# Nanobody variants against a bacterial bifunctional deaminase-reductase C-terminal domain-containing protein

Target sequence: MKVILSMAISVNGIIATKEGSEDFLPHGNWIQFVKLVNKVGCFIWGRKTYEAVIRWEGDYLNDLKDAKKIIISHADLELKEGFTLAHSPEEALGKLENEGFKEVILTGGSTNNSEFAKRGLIDEVIFDINSVVIGEGIPVFAPANFEMKLKLVSMEKIDDNIQELRYKVLK

Starting nanobody, numbered sequentially like the target: DVQLVESGGGLVQPGGSLRLSCAASESTISDYILAWYRQGPGEQRELVAVILSSGSTDYADSVKGRFTISRDNAKNMVYLLMSNLRPEDTAVYYCNRFNGEPWGQGTQVTVSS

Predicted starting complex, target first:
């Protein structure tokens, strides 16, 4: 099972303000995520990411309706229709393997990203870097004891405000 | 499956413009992510433009600033407005759901002086 971390970040690696706002991220970041998820067929969010997205105004989830959607939480949760609960990274990946998936998109949040990193489960990293610096906010990886060495695979300018870096994780 | 039929192709001179149309026949398109693809002689099919159900759009680098994808959900239509056409744009153009199958016959666009 190949795990691809895909995150929209500020230049200094921030994914949300302290209040959980992503308003500094252009709408183009959502388009890139939707394209990637619909190509791969499945994604994983942590609980806080799920809770944030279901509060967004508009029908953002409609563009993801055909994807397998896994939410990781240690606690039992009541989820909206179409989402599947898992209690750990290993359980989430096991469910996807049992359904025949070969790849999955991991897209936050900060704690969930670090849980995968600590377990050495991340194989590729895609950063959509937005032309903004956020002085204080939620980092792409919550502080934890791990190191991931990366090899740059490609760089692409998406538009005037977004550049995309793709990395392979060196194991 | 959504059945989509492409039209509007033809022969055009470099620098010219064409508007391609894509009609859905038995299904509403309002909930789908829709895309235009193209396949040149001896090439693989490539994504040209995509439009989300929300109306947000994205384009291949080779066509940015020259092509515009749009949709009319009430008429079950998707369009590709192509401007400043180049010989390299010569291809069969296909409309489909993003990553969908099956493919239609497409519509030929030929850019030649």
């Amino acid at each position: 099972m190949k795990v691809i971390l895909s995150m929209a970040i500020s230049v200094n690696g921030i994914i949300a303000t302290k209040e959980g706002s992503e308003d500094f991220l252009p709408h183009g970041n959502w388009i890139q995520f939707v394209k990637l998820v619909n190509k791969v067929g499945c994604f994983i969010w942590g609980r806080k990411t799920y809770e944030a997205v279901i509060r967004w105004e508009g029908d953002y989830l409609n563009d993801l309706k055909d994807a397998k959607k896994i939410i990781i939480s240690h606690a039992d949760l009541e989820l909206k229709e179409g989402f599947t609960l898992a209690h750990s990274p290993e359980e989430a990946l096991g469910k996807l393997e049992n359904e025949g998936f070969k790849e999955v998109i991991l897209t936050g949040g900060s704690t969930n990203n670090s849980e995968f990193a600590k377990r050495g489960l991340i194989d590729e990293v895609i950063f959509d870097i937005n032309s903004v610096v956020i002085g204080e906010g939620i980092p792409v990886f919550a502080p934890a004891n791990f190191e991931m060495k990366l090899k740059l695979v490609s760089m692409e300018k998406i538009d005037d405000n977004i550049q995309e870096l793709r990395y392979k994780v060196l194991k | 499956d959504v059945q989509l039929v492409e039209s509007g192709g033809g022969l055009v001179q470099p620098g010219g413009s064409l508007r391609l149309s894509c009609a859905a026949s038995e299904s509403t398109i309002s909930d789908y992510i829709l895309a235009w693809y193209r396949q040149g002689p001896g090439e693989q099919r490539e994504l040209v433009a995509v439009i989300l159900s929300s109306g947000s759009t994205d384009y291949a680098d080779s066509v940015k600033g020259r092509f515009t994808i749009s949709r009319d959900n009430a008429k079950n239509m998707v369009y590709l407005l192509m401007s400043n056409l180049r010989p390299e744009d010569t291809a069969v153009y296909y409309c489909n759901r993003f990553n969908g199958e099956p493919w239609g016959q497409g519509t030929q666009v030929t850019v030649s002086s």

All structures and binding effects here are model predictions, and experiments might show otherwise.

## 1. Positions 56 and 99

Substituting S to K at position 56 and N to E at position 99 was expected to hurt binding. Binder S56 had hydrogen-bonded to target H27 and rested against I31, while binder N99 only grazed target N38 and K39. The variant could not be placed reliably, so the effects of the two new charges could not be separated.

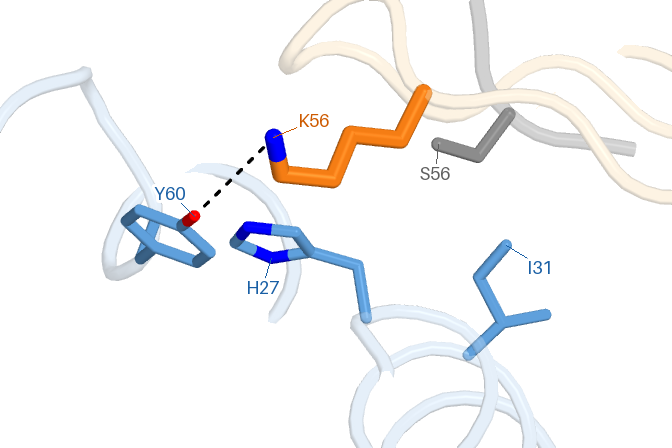
S to K at position 56 near target H27, I31 and Y60, with the old side chain gray, the new one orange and target residues blue. Each close-up shows one of several predicted models, with close polar atoms joined by dashes; only those that persist from model to model count as bonds in the text.

## 2. Positions 53, 54 and 57

With S to N at positions 53 and 54 and T to D at position 57, the nanobody ranked lower. Binder S53 had hydrogen-bonded to target N62 and D63, whereas the other two positions made marginal contact. No dependable binding mode emerged to explain the result, and the starting design remained the template.

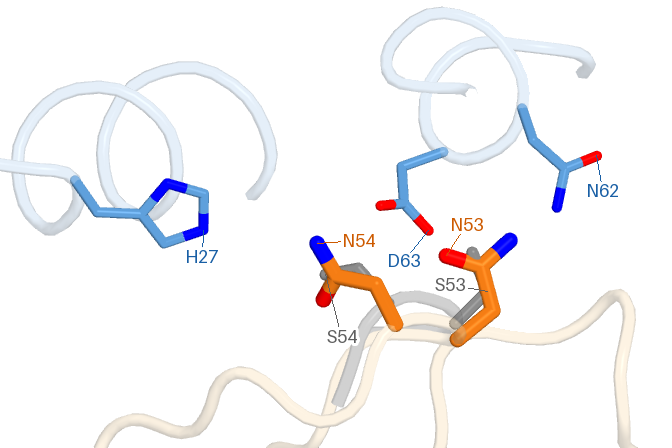
S to N at positions 53 and 54, overlaid on the template's pose, near target H27, N62 and D63.

## 3. Positions 33, 50 and 56

This variant combined I to L at position 33, V to L at position 50 and S to L at position 56. The modelled interface improved greatly, making it the new template. Binder L33 reached target V34 and N38 as well as D63, and L50 lay against target K35, which valine had only brushed. Binder L56 gave up a hydrogen bond but nestled against target H27, W30 and I31.

Elsewhere, binder D31 exchanged its backbone hydrogen bond to target K65 for a salt bridge, and D58 lost a hydrogen bond to target Q32. Broader nonpolar packing probably drove the gain, though no single leucine could be credited.

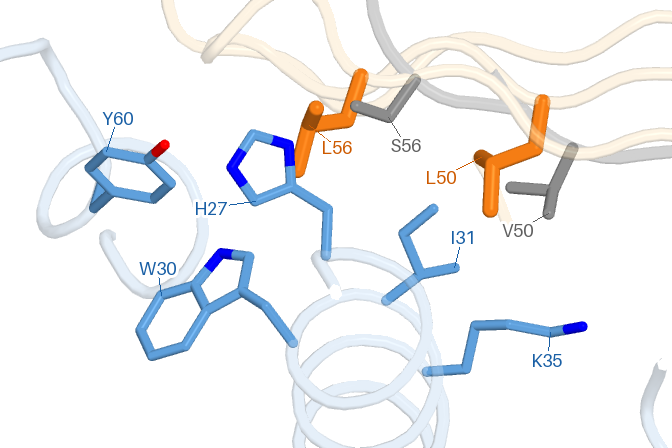
S to L at position 56 and V to L at position 50, with target H27, W30, I31, K35 and Y60.

## 4. Positions 50, 54 and 99

L to D at position 50, S to N at position 54 and N to S at position 99 together ranked far lower. In the template, binder L50 contacted target K35, S54 hydrogen-bonded to target D63 and touched Y60, and N99 hydrogen-bonded to target N38. The variant had no trustworthy pose. Aspartate may have been a poor replacement for packing against lysine, despite its opposite charge.

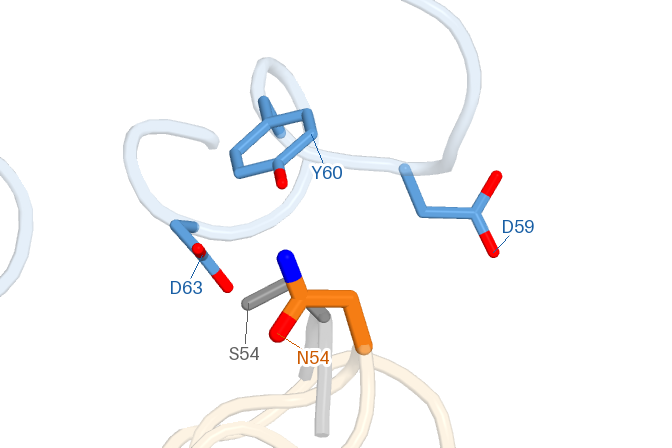
S to N at position 54, overlaid on the template's pose, near target D59, Y60 and D63.

## 5. Positions 57 and 98

The pairing of T to I at position 57 with F to L at position 98 was expected to help, and both were carried forward. Binder residue 57 still only skimmed target I31, and L98 met target K35 and N38 as phenylalanine had. These unchanged contacts did not explain the gain.

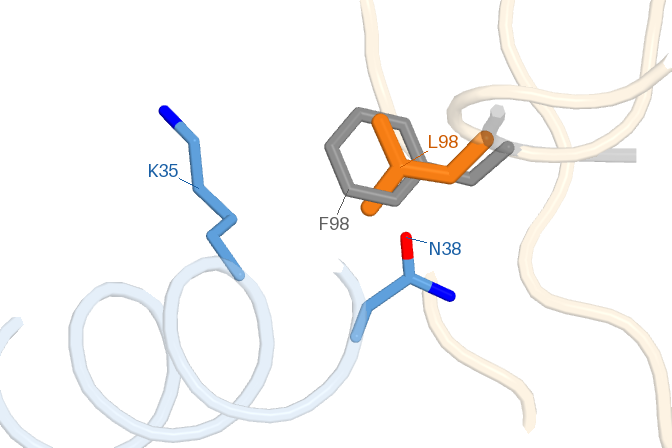
F to L at position 98 beside target K35 and N38.

## 6. Positions 28 and 53

After T to P at position 28 and S to I at position 53, the design ranked higher and became the template. Binder residue 28 had no lasting target contact in either form. Binder I53 shed serine's side-chain hydrogen bonds, kept the backbone bond to target D63, and lay against N62 and K65. Binder D31 regained its backbone bond to target K65, while N99 lost its bond to target N38. Added packing at 53 may have outweighed the polar losses, although proline could also have stiffened CDR1.

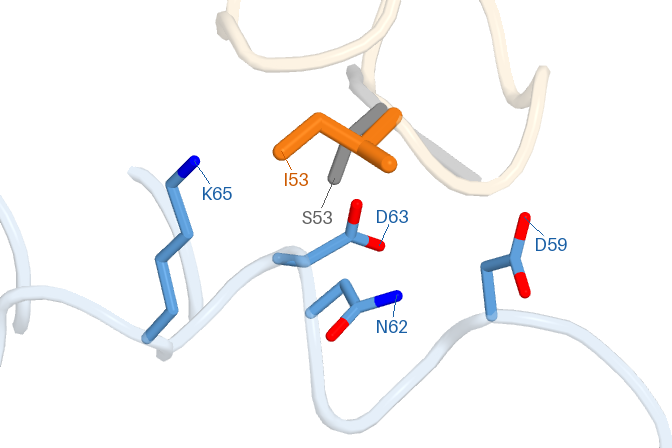
S to I at position 53 among target D59, N62, D63 and K65.

## 7. Positions 50 and 56

The modelled interface deteriorated with L to I at position 50 and L to F at position 56. Binder I50 scarcely reached target K35. Binder F56 kept leucine's partners and added target Y60, but binder S54 lost its own contact with Y60, suggesting that the ring merely displaced a neighbour.

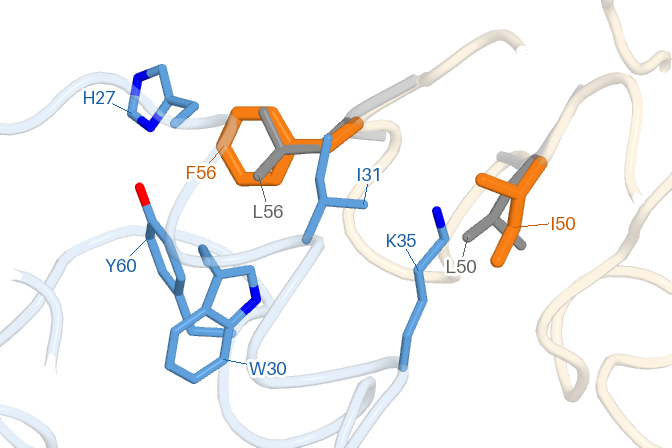
L to F at position 56 and L to I at position 50, with target H27, W30, I31, K35 and Y60.

## 8. Positions 31, 50 and 58

D to E at position 31, L to V at position 50 and D to Y at position 58 were expected to hurt considerably. Binder E31 preserved the backbone bond to target K65. However, V50 lost its hold on target K35, and Y58 touched target I31 without replacing the salt bridge to K35. Losing both contacts with that lysine was the likely cost.

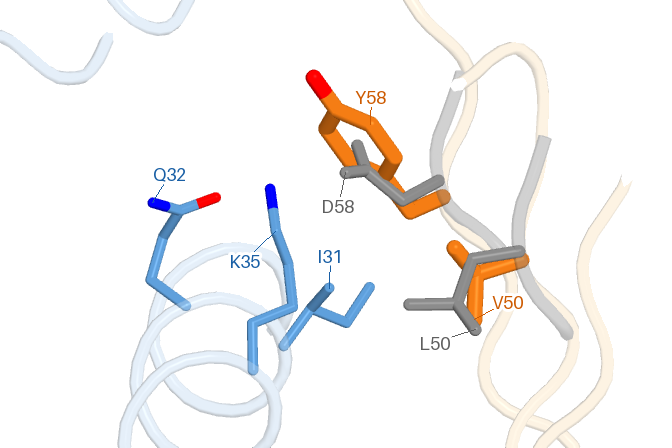
D to Y at position 58 and L to V at position 50, near target I31, Q32 and K35.

## 9. Positions 53 and 98

A variant carrying I to F at position 53 and L to I at position 98 ranked lower. Binder F53 added packing against target D63, while L33 lost contact with that residue. Binder I98 kept its partners, and binder S30 and N99 gained contacts with target K65 and K39, respectively. The contacts offered no clear reason for the decline.

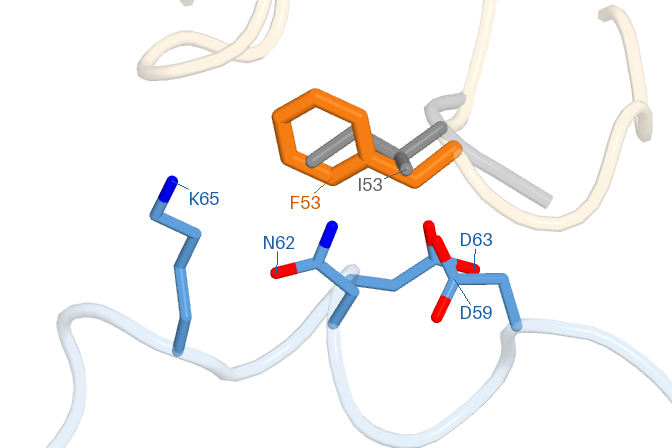
I to F at position 53 among target D59, N62, D63 and K65.

## 10. Positions 54, 56 and 58

Combining S to V at position 54, L to Y at position 56 and D to F at position 58 made the modelled interface deteriorate. Binder Y56 gained hydrogen bonds to target H27 and Y60, and V54 packed more widely. These gains apparently did not offset losing binder 54's side-chain bond to target D63, binder 58's salt bridge to target K35 and binder I53's contact with target K65.

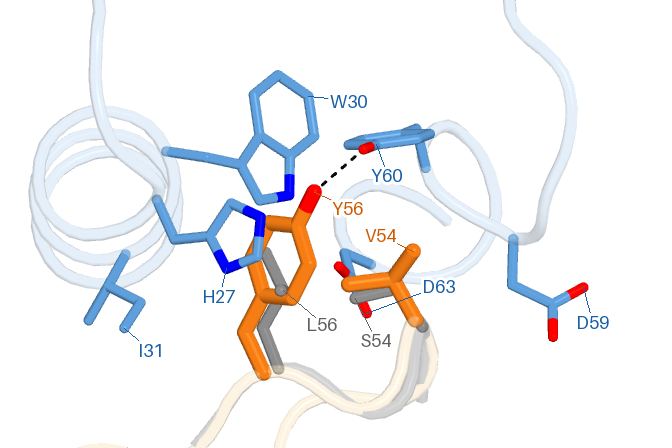
L to Y at position 56 and S to V at position 54, with target H27, W30, I31, D59, Y60 and D63.

## 11. Positions 33 and 99

With L to F at position 33 and N to G at position 99, the design ranked much lower. Binder F33 contacted target V34, N38 and D63, while G99 lost asparagine's faint contacts. Target Y60 switched partners from binder S54 to L56. Crowding by the ring or a looser CDR3 could have contributed, but neither was established.

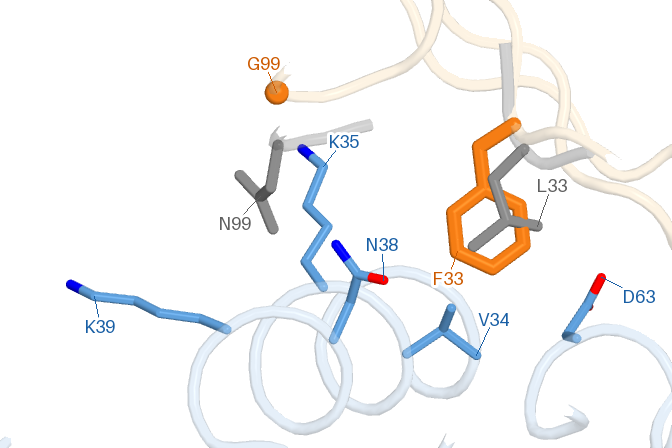
L to F at position 33 and N to G at position 99, near target V34, K35, N38, K39 and D63.

## 12. Positions 33 and 98

L to G at position 33 plus L to I at position 98 caused a large deterioration of the modelled interface. Binder G33 no longer met target D63, and I98 disengaged from target K35 and N38. Because I98 had held those contacts in variant 9, removing the side chain at 33 may have unsettled both sites.

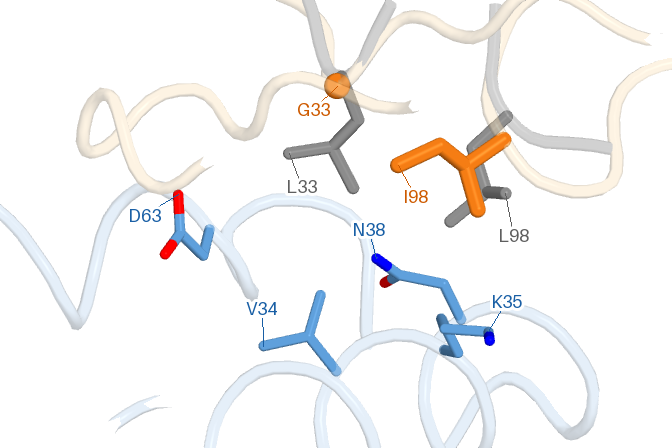
L to G at position 33 and L to I at position 98, near target V34, K35, N38 and D63.

## 13. Positions 31 and 50

Substituting D to E at position 31 and L to F at position 50 was expected to hurt substantially. Binder E31 again kept its backbone bond. Binder F50 reached target I31 as well as K35, but binder L52 lost contact with target I31, and L33 with target D63. The ring probably crowded its neighbours, despite a restored bond from binder N99 to target N38.

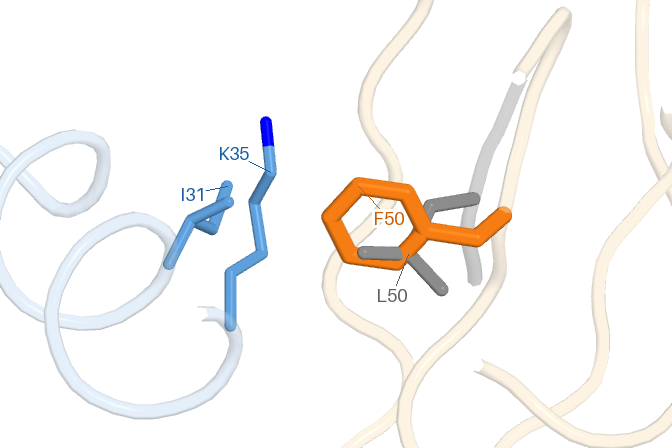
L to F at position 50 beside target I31 and K35.

## 14. Positions 56, 58 and 99

The set of L to W at position 56, D to N at position 58 and N to S at position 99 ranked well below the template. Binder W56 hydrogen-bonded to target Y60 but left W30, and neutral N58 could not maintain the salt bridge to target K35. A new bond from binder S99 to target N38 seemingly did not compensate.

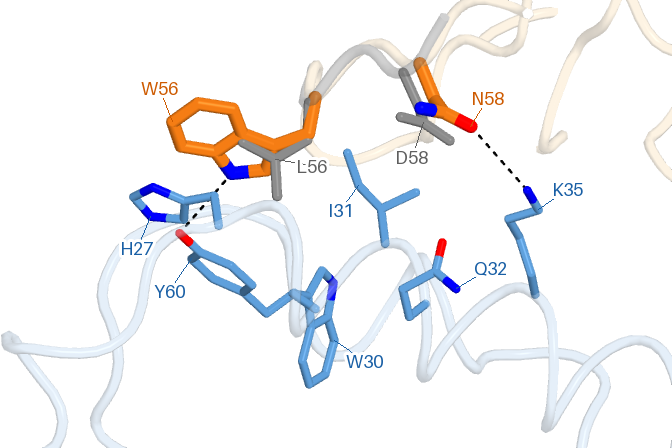
L to W at position 56 and D to N at position 58, with target H27, W30, I31, Q32, K35 and Y60.

## 15. Positions 54, 56 and 57

Under S to P at position 54, L to V at position 56 and I to T at position 57, the modelled interface deteriorated sharply. Binder P54, lacking both a hydroxyl and a backbone NH, lost both hydrogen bonds to target D63. The shorter V56 retained only target I31, and binder L52 lost target I31 and V34, while T57 stayed peripheral. The loop's polar anchor and packing thus appeared to weaken together.

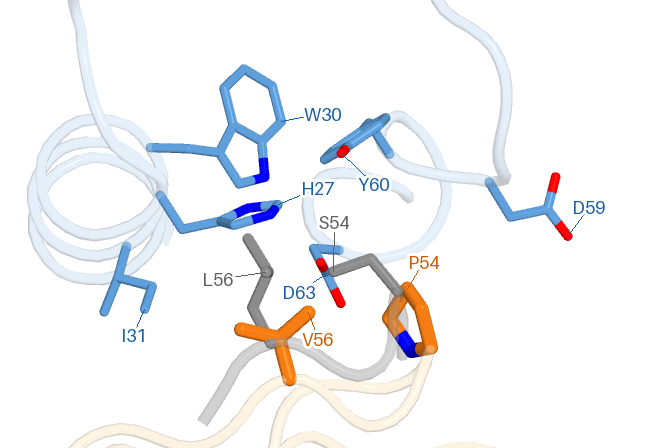
L to V at position 56 and S to P at position 54, with target H27, W30, I31, D59, Y60 and D63.

## 16. Positions 52, 57 and 58

L to F at position 52, I to L at position 57 and D to Y at position 58 gave a far lower ranking. Binder F52 kept target I31, V34 and D63 as partners, and L57 remained marginal, but Y58 forfeited the salt bridge. Binder L50, S54 and L56 each lost a packing contact, suggesting that the added bulk disturbed CDR2.

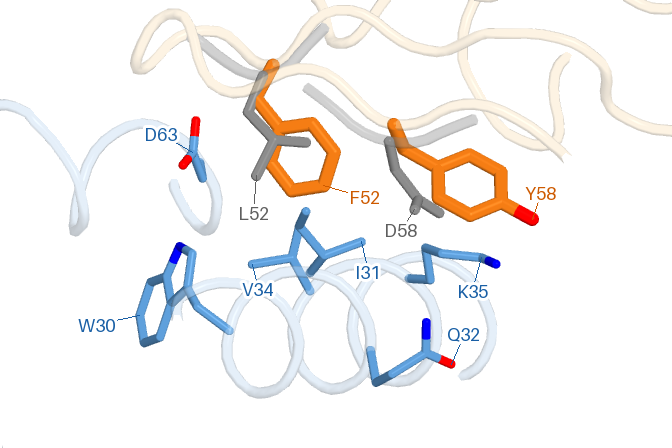
L to F at position 52 and D to Y at position 58, with target W30, I31, Q32, V34, K35 and D63.

## 17. Positions 54, 98 and 99

S to R at position 54, L to K at position 98 and N to R at position 99 were expected to hurt severely. The model found no convincing arrangement for the complex. Positive charges at binder 98 and 99 may have been repelled by target K35 and K39, and arginine may have been too large for serine's place beside target Y60 and D63.

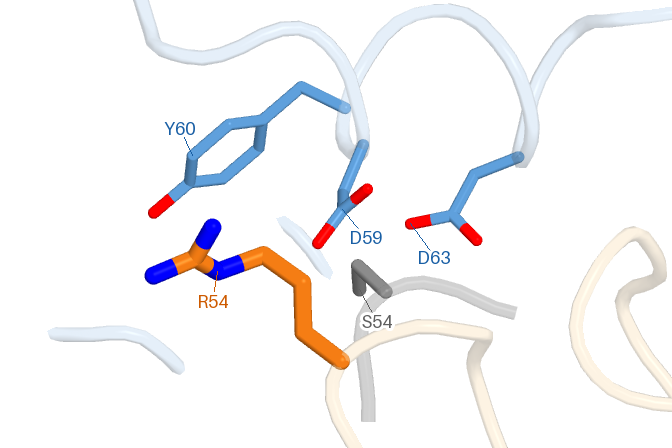
S to R at position 54 near target D59, Y60 and D63.

## Best design and the target's preferences

Variant 6 was best overall, ranking far above the start with a confidently predicted interface. It accumulated the substitutions of variants 3, 5 and 6.

Final sequence: DVQLVESGGGLVQPGGSLRLSCAASESPISDYLLAWYRQGPGEQRELVALILISGLIDYADSVKGRFTISRDNAKNMVYLLMSNLRPEDTAVYYCNRLNGEPWGQGTQVTVSS

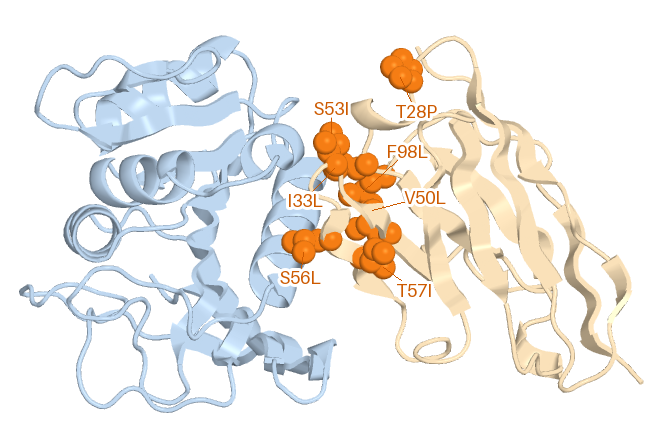
The final complex, with the target pale blue, the binder pale orange and side chains that differ from the start as orange spheres.

The predictions favored medium-sized aliphatic side chains, concentrated in CDR2. Binder L52 and L56 together covered target H27, W30, I31 and V34, while L50 and L98 lay against target K35. Binder L33 met target D63, and I53 met target N62 and K65. Polar anchors completed the site: binder D58 formed a salt bridge with target K35, the small hydroxyl side chain of S54 bonded to target D63, and the backbones of binder residues 31, 53 and 54 bonded to target K65 or D63.

Because substitutions were always combined, individual preferences remain inferences. The predictions disfavored replacing these aliphatic residues with aromatic rings, even when contacts multiplied, or shortening them at 33, 50 or 56. They also argued against removing the acid at 58, replacing serine at 54, and adding charge at 50, 56, 98 or 99.